# Shaping a minibinder against X325

A tyrosine near the end of the target chain is the landmark of this site: its backbone pairs with a strand of the binder, while binder residues gather around it. The target is the lytic polysaccharide monooxygenase-like protein X325 from Hypocrea jecorina, and the binder is an 85-residue miniprotein.

Target sequence: HTVMVYPGWRGNNLITNETFPYGMQWMYPCGGMGTSRNRTYWPTTGGAVSFQPGWFRGHLQAQLQINLGYGTDGPDGGPPNMSNIMVKPFMLLGPTNNPYPGTVCLPQVPLPAGANVSAGDRATIQVVEQAQHGASLYSCVDIIFAEPGDPRIPIVNETNCFNSTQFGFAQIYTVTTQEPSLDVI

Starting binder: QSILDKFSDDDYRFIRDELRKWVREERGITRFEFWAAPFRNPQNPQLNLFVRAGDDIFMLTLTQEDIDITPERVVELFQKAIAQQ

Predicted starting complex, target first:
Amino acid sequence: HTVMVYPGWRGNNLITNETFPYGMQWMYPCGGMGTSRNRTYWPTTGGAVSFQPGWFRGHLQAQLQINLGYGTDGPDGGPPNMSNIMVKPFMLLGPTNNPYPGTVCLPQVPLPAGANVSAGDRATIQVVEQAQHGASLYSCVDIIFAEPGDPRIPIVNETNCFNSTQFGFAQIYTVTTQEPSLDVI
Amino acid sequence: QSILDKFSDDDYRFIRDELRKWVREERGITRFEFWAAPFRNPQNPQLNLFVRAGDDIFMLTLTQEDIDITPERVVELFQKAIAQQ
């Protein structure tokens, strides 16, 4: 399971009294959470994304990726899809099975290839965790793009963006069924 | 049929066992793990298959375009990828 920290989250979709017994993070695209009424500001040039993977008895490793959905033409005033890759799949080593696991922060997550965003544009960031127990888990934050330096962008600091020392990172070698592409593996 | 439901438990066991045997016998690698995770995007369902061989991790993503893929082909694809490392 994964909980987003920076720049925010749609809400708590861990196991709670309301989500018992399994929580909702298994529900594509955003773990069963509806689009946020209050969006957080995030830079047009990309920015930090932080999250806390693990939370439940799980695996020593998990695959992670970060996607972006543009606009509000989709269900519940969110994006129509989450098909724009911001961070290609990578492996996180050492996710814990403790409540309140460590923090992972990627301090400068780029926009997807070919992105053309302006201040005021709405989007949704999706963090996907594919854990060794065979589930894909989803956590989202709804954003409004703002120019770098805009004071409405939440300050990135050592409280909301840091990497706990128990985590390691590994690349994933991509295997494909397709003939090689010049631009994508 | 959805790619998410493509492989039976027997198919997964075949893929795992063939790869574990090949990795140990042909590559001399004893640390082996295999797992699968569905990516439940209704517009583009994906079955992600993972192999850890030693310190390296390999990921094969299957989409609906791959609905005719066989367990034997999956083994072959991972073998090729692992052999290139």

All structures and binding outcomes here are computed predictions, not measurements.

The landmark is target Tyr173, which lies along the binder's third strand. The binder's first two strands cover target Gln61, Met91 and Gln130, and the loop between them reaches target Tyr28 and Tyr138. Each variant is compared with the parent, the best design so far.

## The end of the first strand and outlying positions

F39D comes out behind in the prediction. Binder Phe39, at the end of the first strand, nestles against target Tyr28, Val128 and Tyr138. Aspartate trades that packing for a hydrogen bond to Tyr138, probably poor compensation for uncovering a largely hydrophobic patch. The parent stays.

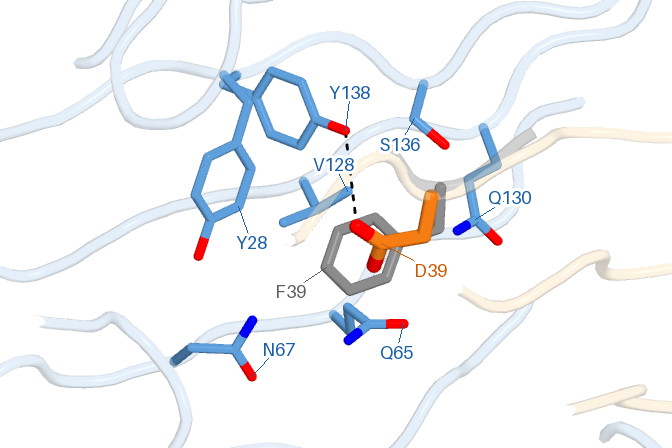
F39D beside target Tyr28, Val128 and Tyr138, with the old side chain gray, the new one orange and target residues blue. These views use one predicted model apiece and draw its polar contacts as dashes; the text goes by what most predictions agree on, which may be fewer bonds.

With E18G+A37V+F39D, the prediction is about level with the parent, and nothing is carried forward. The binder again loses its Phe39 packing, but Val37 extends beyond alanine's contact with target Gln130 to Gly134, Ala135 and Ser136. This added packing may offset the missing ring. Binder position 18 has no stable contact with the target, although its contribution cannot be separated from that of valine.

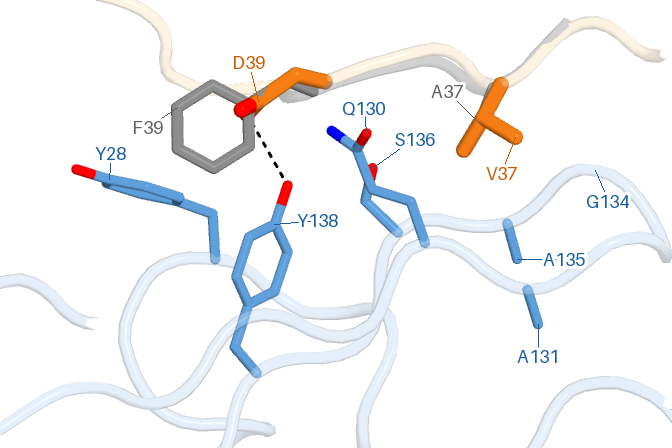
A37V and F39D among target Tyr28, Gln130, Gly134, Ala135, Ser136 and Tyr138.

S2D makes little difference to the prediction and is not kept. Near the binder's N-terminus, neither serine nor aspartate holds a contact with the target, so the new charge presumably has no partner.

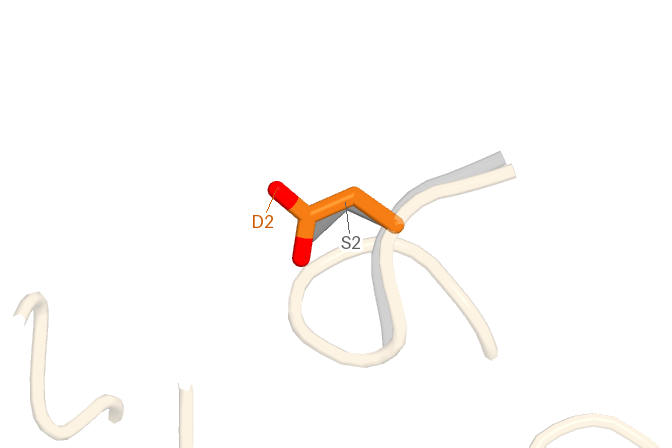
S2D, with no target residue near enough to be drawn.

F39D+N41D+Q79K falls behind the parent in the prediction and is dropped. The binder gives up Phe39 together with Asn41, which touches and hydrogen-bonds to target Tyr28, while its Gln79 has no lasting target contact to lose. The variant cannot be placed reliably on the target, so its contacts offer no explanation. Loss of the ring is a plausible cause, given the result of F39D alone.

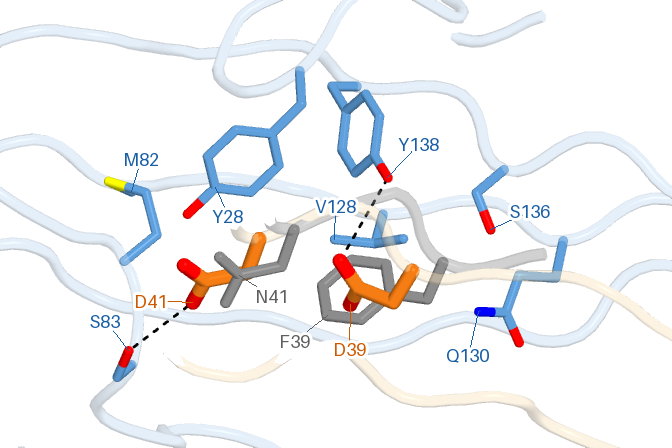
F39D and N41D near target Tyr28, Ser83, Val128 and Tyr138.

## The third strand and the loop beyond it

M59G comes out roughly even in the prediction. Binder Met59 rests against target Pro89 and Ile172, and its backbone hydrogen-bonds to target Tyr173 and Val175. Glycine loses the packing but preserves the pairing, which suggests that the backbone does the important work here. The parent retains methionine.

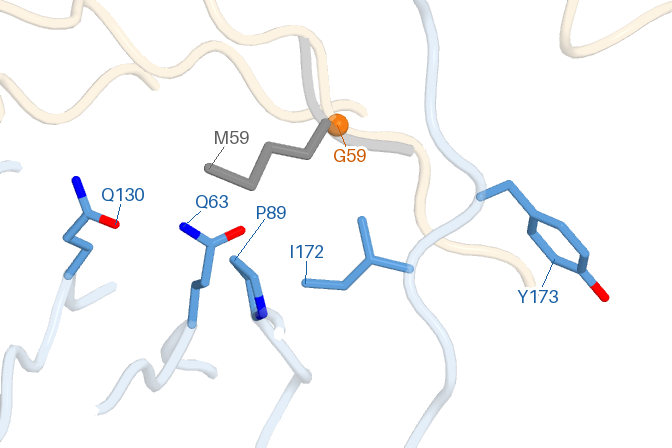
M59G with target Pro89, Ile172 and Tyr173.

D66S also leaves the prediction about where it was, and is set aside. In the loop after the third strand, binder Asp66 lies against target Thr177 and hydrogen-bonds to it, whereas serine only grazes it. A peripheral hydrogen bond may be worth little because water can satisfy both partners.

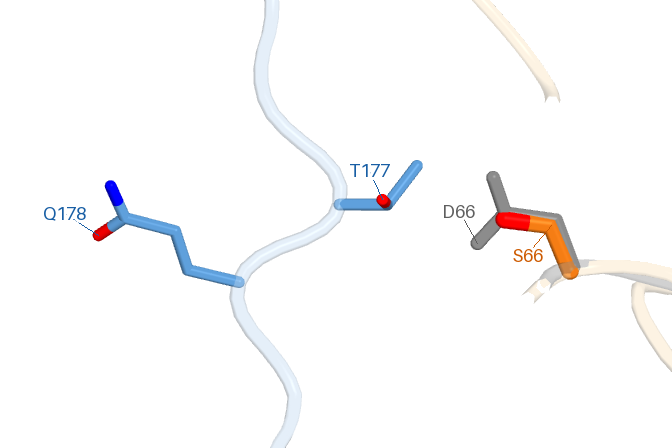
D66S beside target Thr177 and Gln178.

## The loop facing the target's tyrosines

R40K comes out ahead in the prediction and becomes the parent. Both binder residues use their backbone to hydrogen-bond with target Tyr138. Lysine also leans on target Tyr28, while binder Asn41 loses its hydrogen bond to that residue. Lysine's flexible hydrocarbon stem can suit an aromatic face, but this small exchange of contacts explains the gain only tentatively.

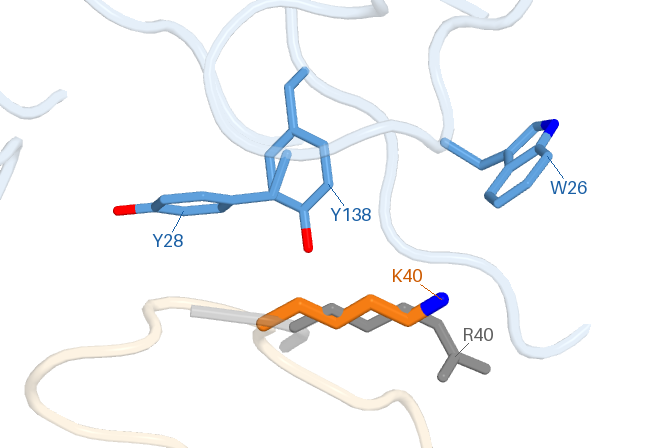
R40K near target Trp26, Tyr28 and Tyr138.

## The start of the third strand

I57W puts the variant far ahead in the prediction, and it is carried forward. Binder Ile57 pairs its backbone with target Tyr173 and packs only against target Met91. Tryptophan keeps both interactions, spreads across target Leu93, Ala170 and Ile172, and hydrogen-bonds to target Gln61.

The indole ring seems well matched to this spot, offering a broad nonpolar face to the hydrophobic patch and an NH group to its polar rim. Nearby, binder Phe50 now meets target Ile172. The gain comes even though binder Arg52 loses its hydrogen bond to target Gln61 and binder Lys40 no longer rests on target Tyr28.

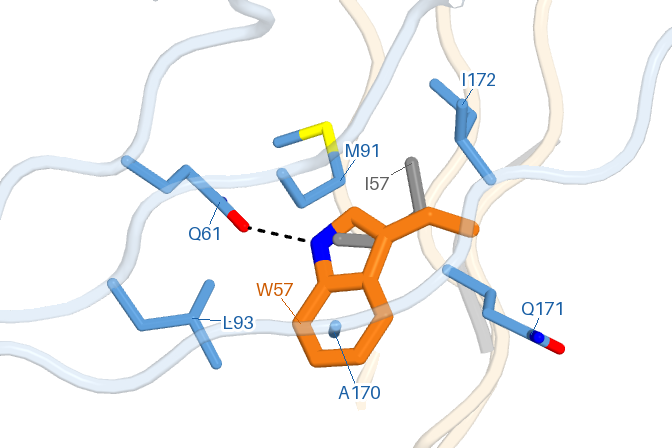
I57W among target Gln61, Met91, Leu93, Ala170 and Ile172.

## The tyrosine-facing loop and the polar rim

K40R, which restores the original residue, comes out level in the prediction, so lysine stays for now. Either binder residue makes just the backbone hydrogen bond to target Tyr138. Lysine's earlier advantage apparently depends on context, perhaps on the Tyr28 contact that this parent already lacks.

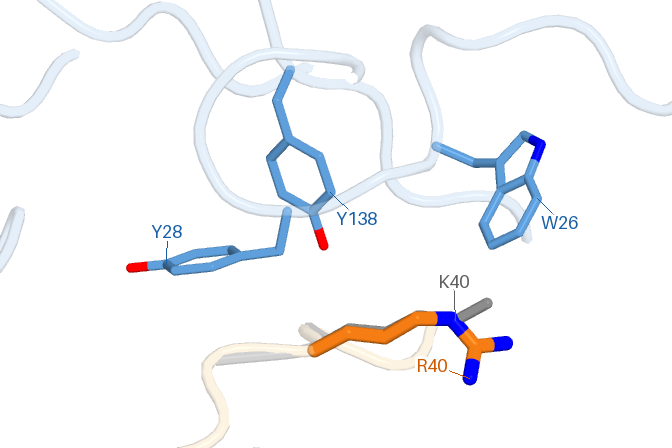
K40R near target Trp26, Tyr28 and Tyr138.

N41D is neither ahead nor behind in the prediction, and is not adopted. In this parent, binder Asn41 touches target Tyr28 without hydrogen-bonding to it. Aspartate adds that bond, and binder Gln43 gains one to the backbone of target Pro80. The cost of stripping water from a carboxylate may cancel the benefit.

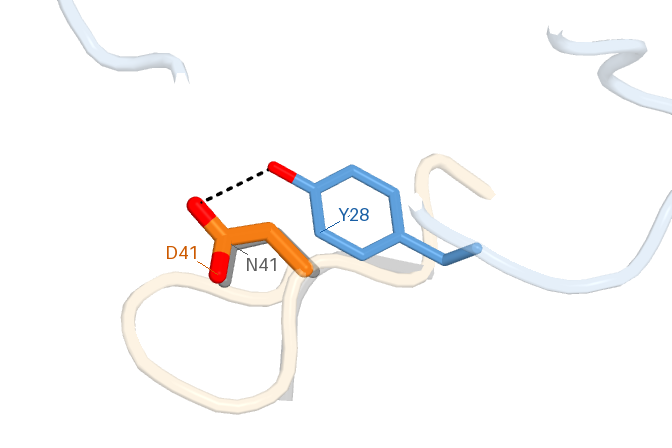
N41D beside target Tyr28.

E33D+K40R+N41D edges slightly ahead in the prediction and becomes the parent. On the binder's first strand, Asp33 retains glutamate's hydrogen bonds to target Gln61 and Gln132. Binder Arg40 keeps the backbone bond to target Tyr138, and binder Asp41 adds its bond to target Tyr28. A shorter acid at position 33 may give up less freedom to make the same bonds, but E33D is never tested alone, so the small gain belongs to the combination.

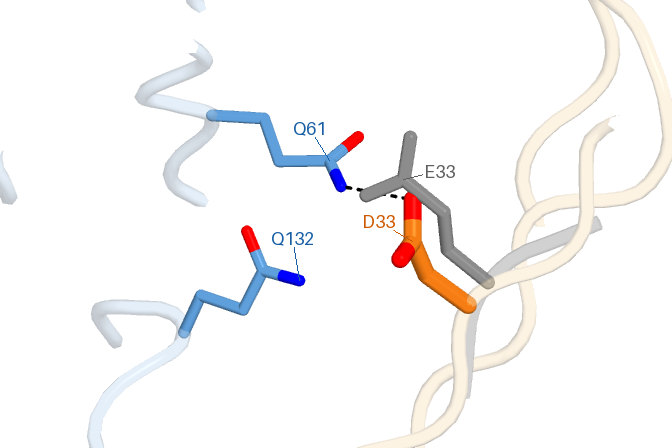
E33D with target Gln61 and Gln132.

For R52W, the prediction is essentially a tie, and the parent stands. Binder Arg52, on the second strand, now only brushes target Gln61, and tryptophan gets no further. Binder Asp33 and Trp35 lose contact with Gln61 and pick up target His133. A large ring seems to add little when it finds no surface to cover.

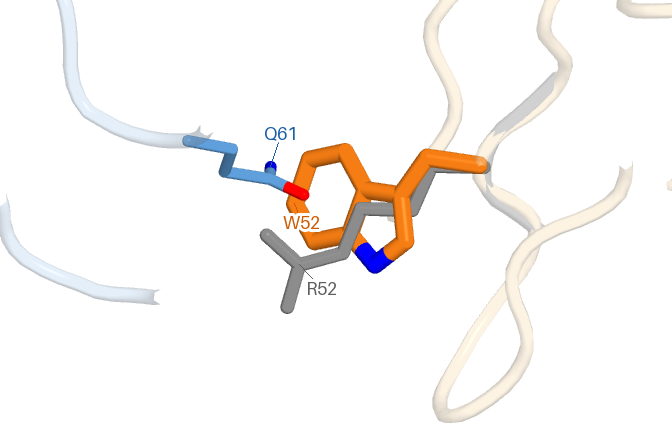
R52W beside target Gln61.

A36Q+R40I+R52S ends up behind in the prediction and is discarded. Binder positions 36 and 52 only skim the target before and after, and Ile40 preserves the backbone bond to target Tyr138. The visible losses lie elsewhere: binder Asp33 no longer bonds to target Gln61, and binder Arg73 and Lys80 lose their salt bridges to target Glu179. The effect may be indirect, although R52W tolerates some of the same losses, and no single change can be blamed.

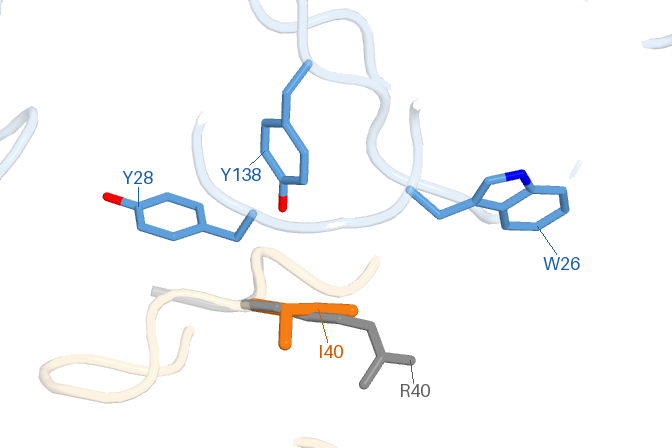
R40I near target Trp26, Tyr28 and Tyr138.

## Around target Met91 and Gln61

D33E+W57I+D66N comes out far behind in the prediction, leaving the parent in place. Binder Ile57 still touches target Met91 and pairs with Tyr173, but loses tryptophan's contacts with target Gln61, Leu93, Ala170 and Ile172. Binder Glu33 bonds to target Gln61 but not Gln132, and binder Asn66 scarcely reaches target Thr177. W57I is probably the main cause, since the opposite change alone gives a large gain.

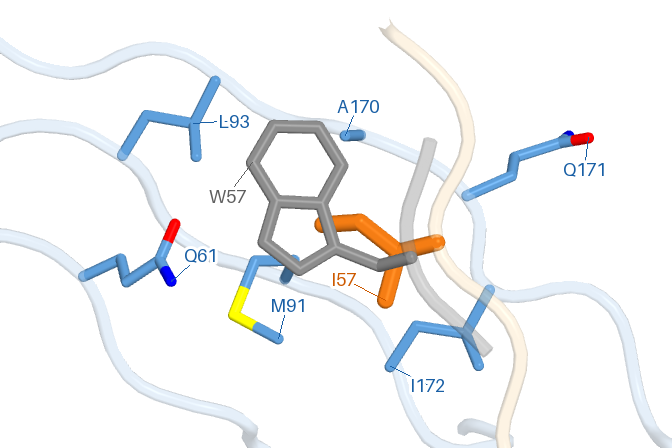
W57I among target Gln61, Met91, Leu93, Ala170 and Ile172.

W35H drops far behind in the prediction and is not retained. From the first strand, binder Trp35 spans target Gln61, Met91 and Gln132, whereas the smaller, more polar histidine reaches only Gln132. Binder Asp33 also loses its hydrogen bonds, and binder Phe50 parts from target Ile172. Trp35 therefore seems both to cover the target and to support neighboring contacts.

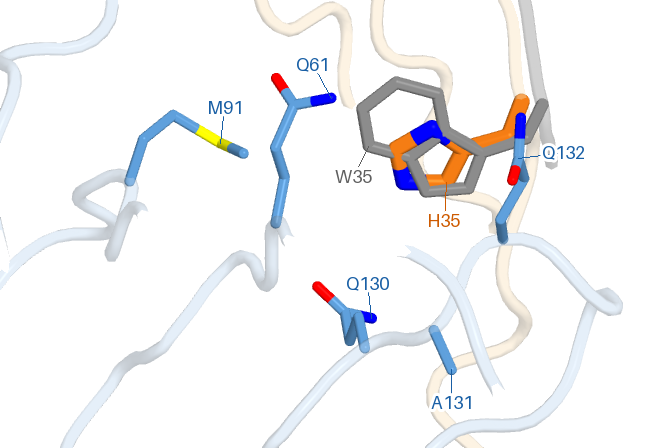
W35H with target Gln61, Met91 and Gln132.

## The outer edge of the tyrosine-facing loop

Q43N runs about even with the parent in the prediction and is not kept. Binder Gln43 makes only glancing contact with target Pro80 and Asn81, and the shorter asparagine has no consistent contact at all. There appears to be little here to lose.

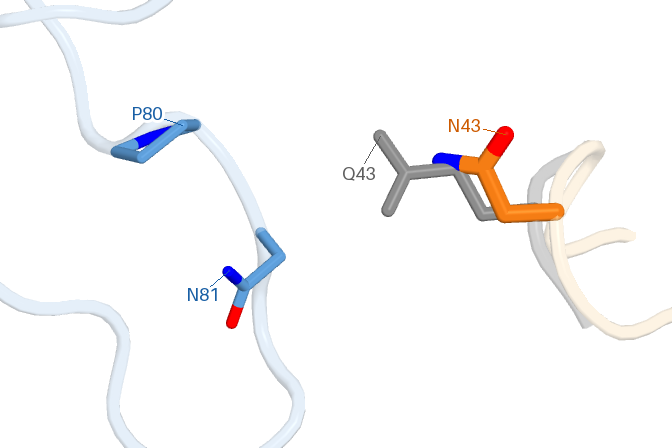
Q43N near target Pro80 and Asn81.

## The interface as a whole

The best design carries E33D+N41D+I57W, with position 40 back at arginine. It comes out far ahead of the starting binder in the prediction.

Final binder: QSILDKFSDDDYRFIRDELRKWVREERGITRFDFWAAPFRDPQNPQLNLFVRAGDDWFMLTLTQEDIDITPERVVELFQKAIAQQ

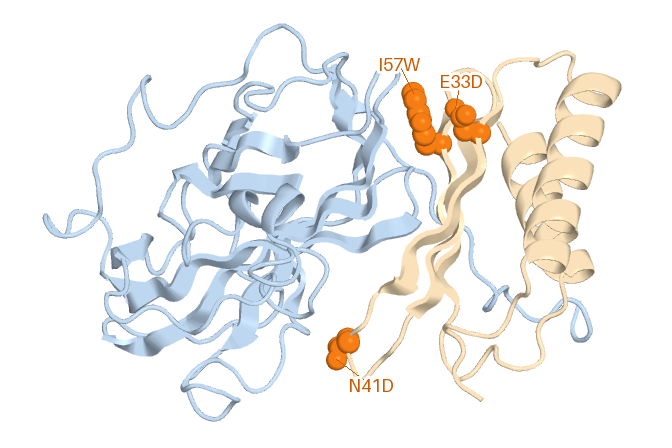
The final complex, with the target pale blue, the binder pale orange and the side chains that differ from the start shown as orange spheres.

Above all, the predictions favor large aromatic side chains where the target offers nonpolar surface. Binder Trp57 covers the patch formed by target Met91, Leu93, Ala170 and Ile172 while bonding to Gln61. Binder Trp35 also meets target Met91 and Gln61, and binder Phe39 sits against target Tyr28, Val128 and Tyr138.

Around these anchors, the favored design pairs its third strand with target Tyr173 and Val175, an arrangement that tolerates even glycine at binder position 59. Aspartates at binder positions 33 and 41 are mildly favored in combination with Arg40, and either arginine or lysine serves at 40 once Trp57 is present. Binder positions 2, 43, 52 and 66 accept the single changes tried without benefit.

For predicted binding, the changes to avoid are shrinking Trp35 or Trp57 and trading the packing of Phe39 for a lone hydrogen bond.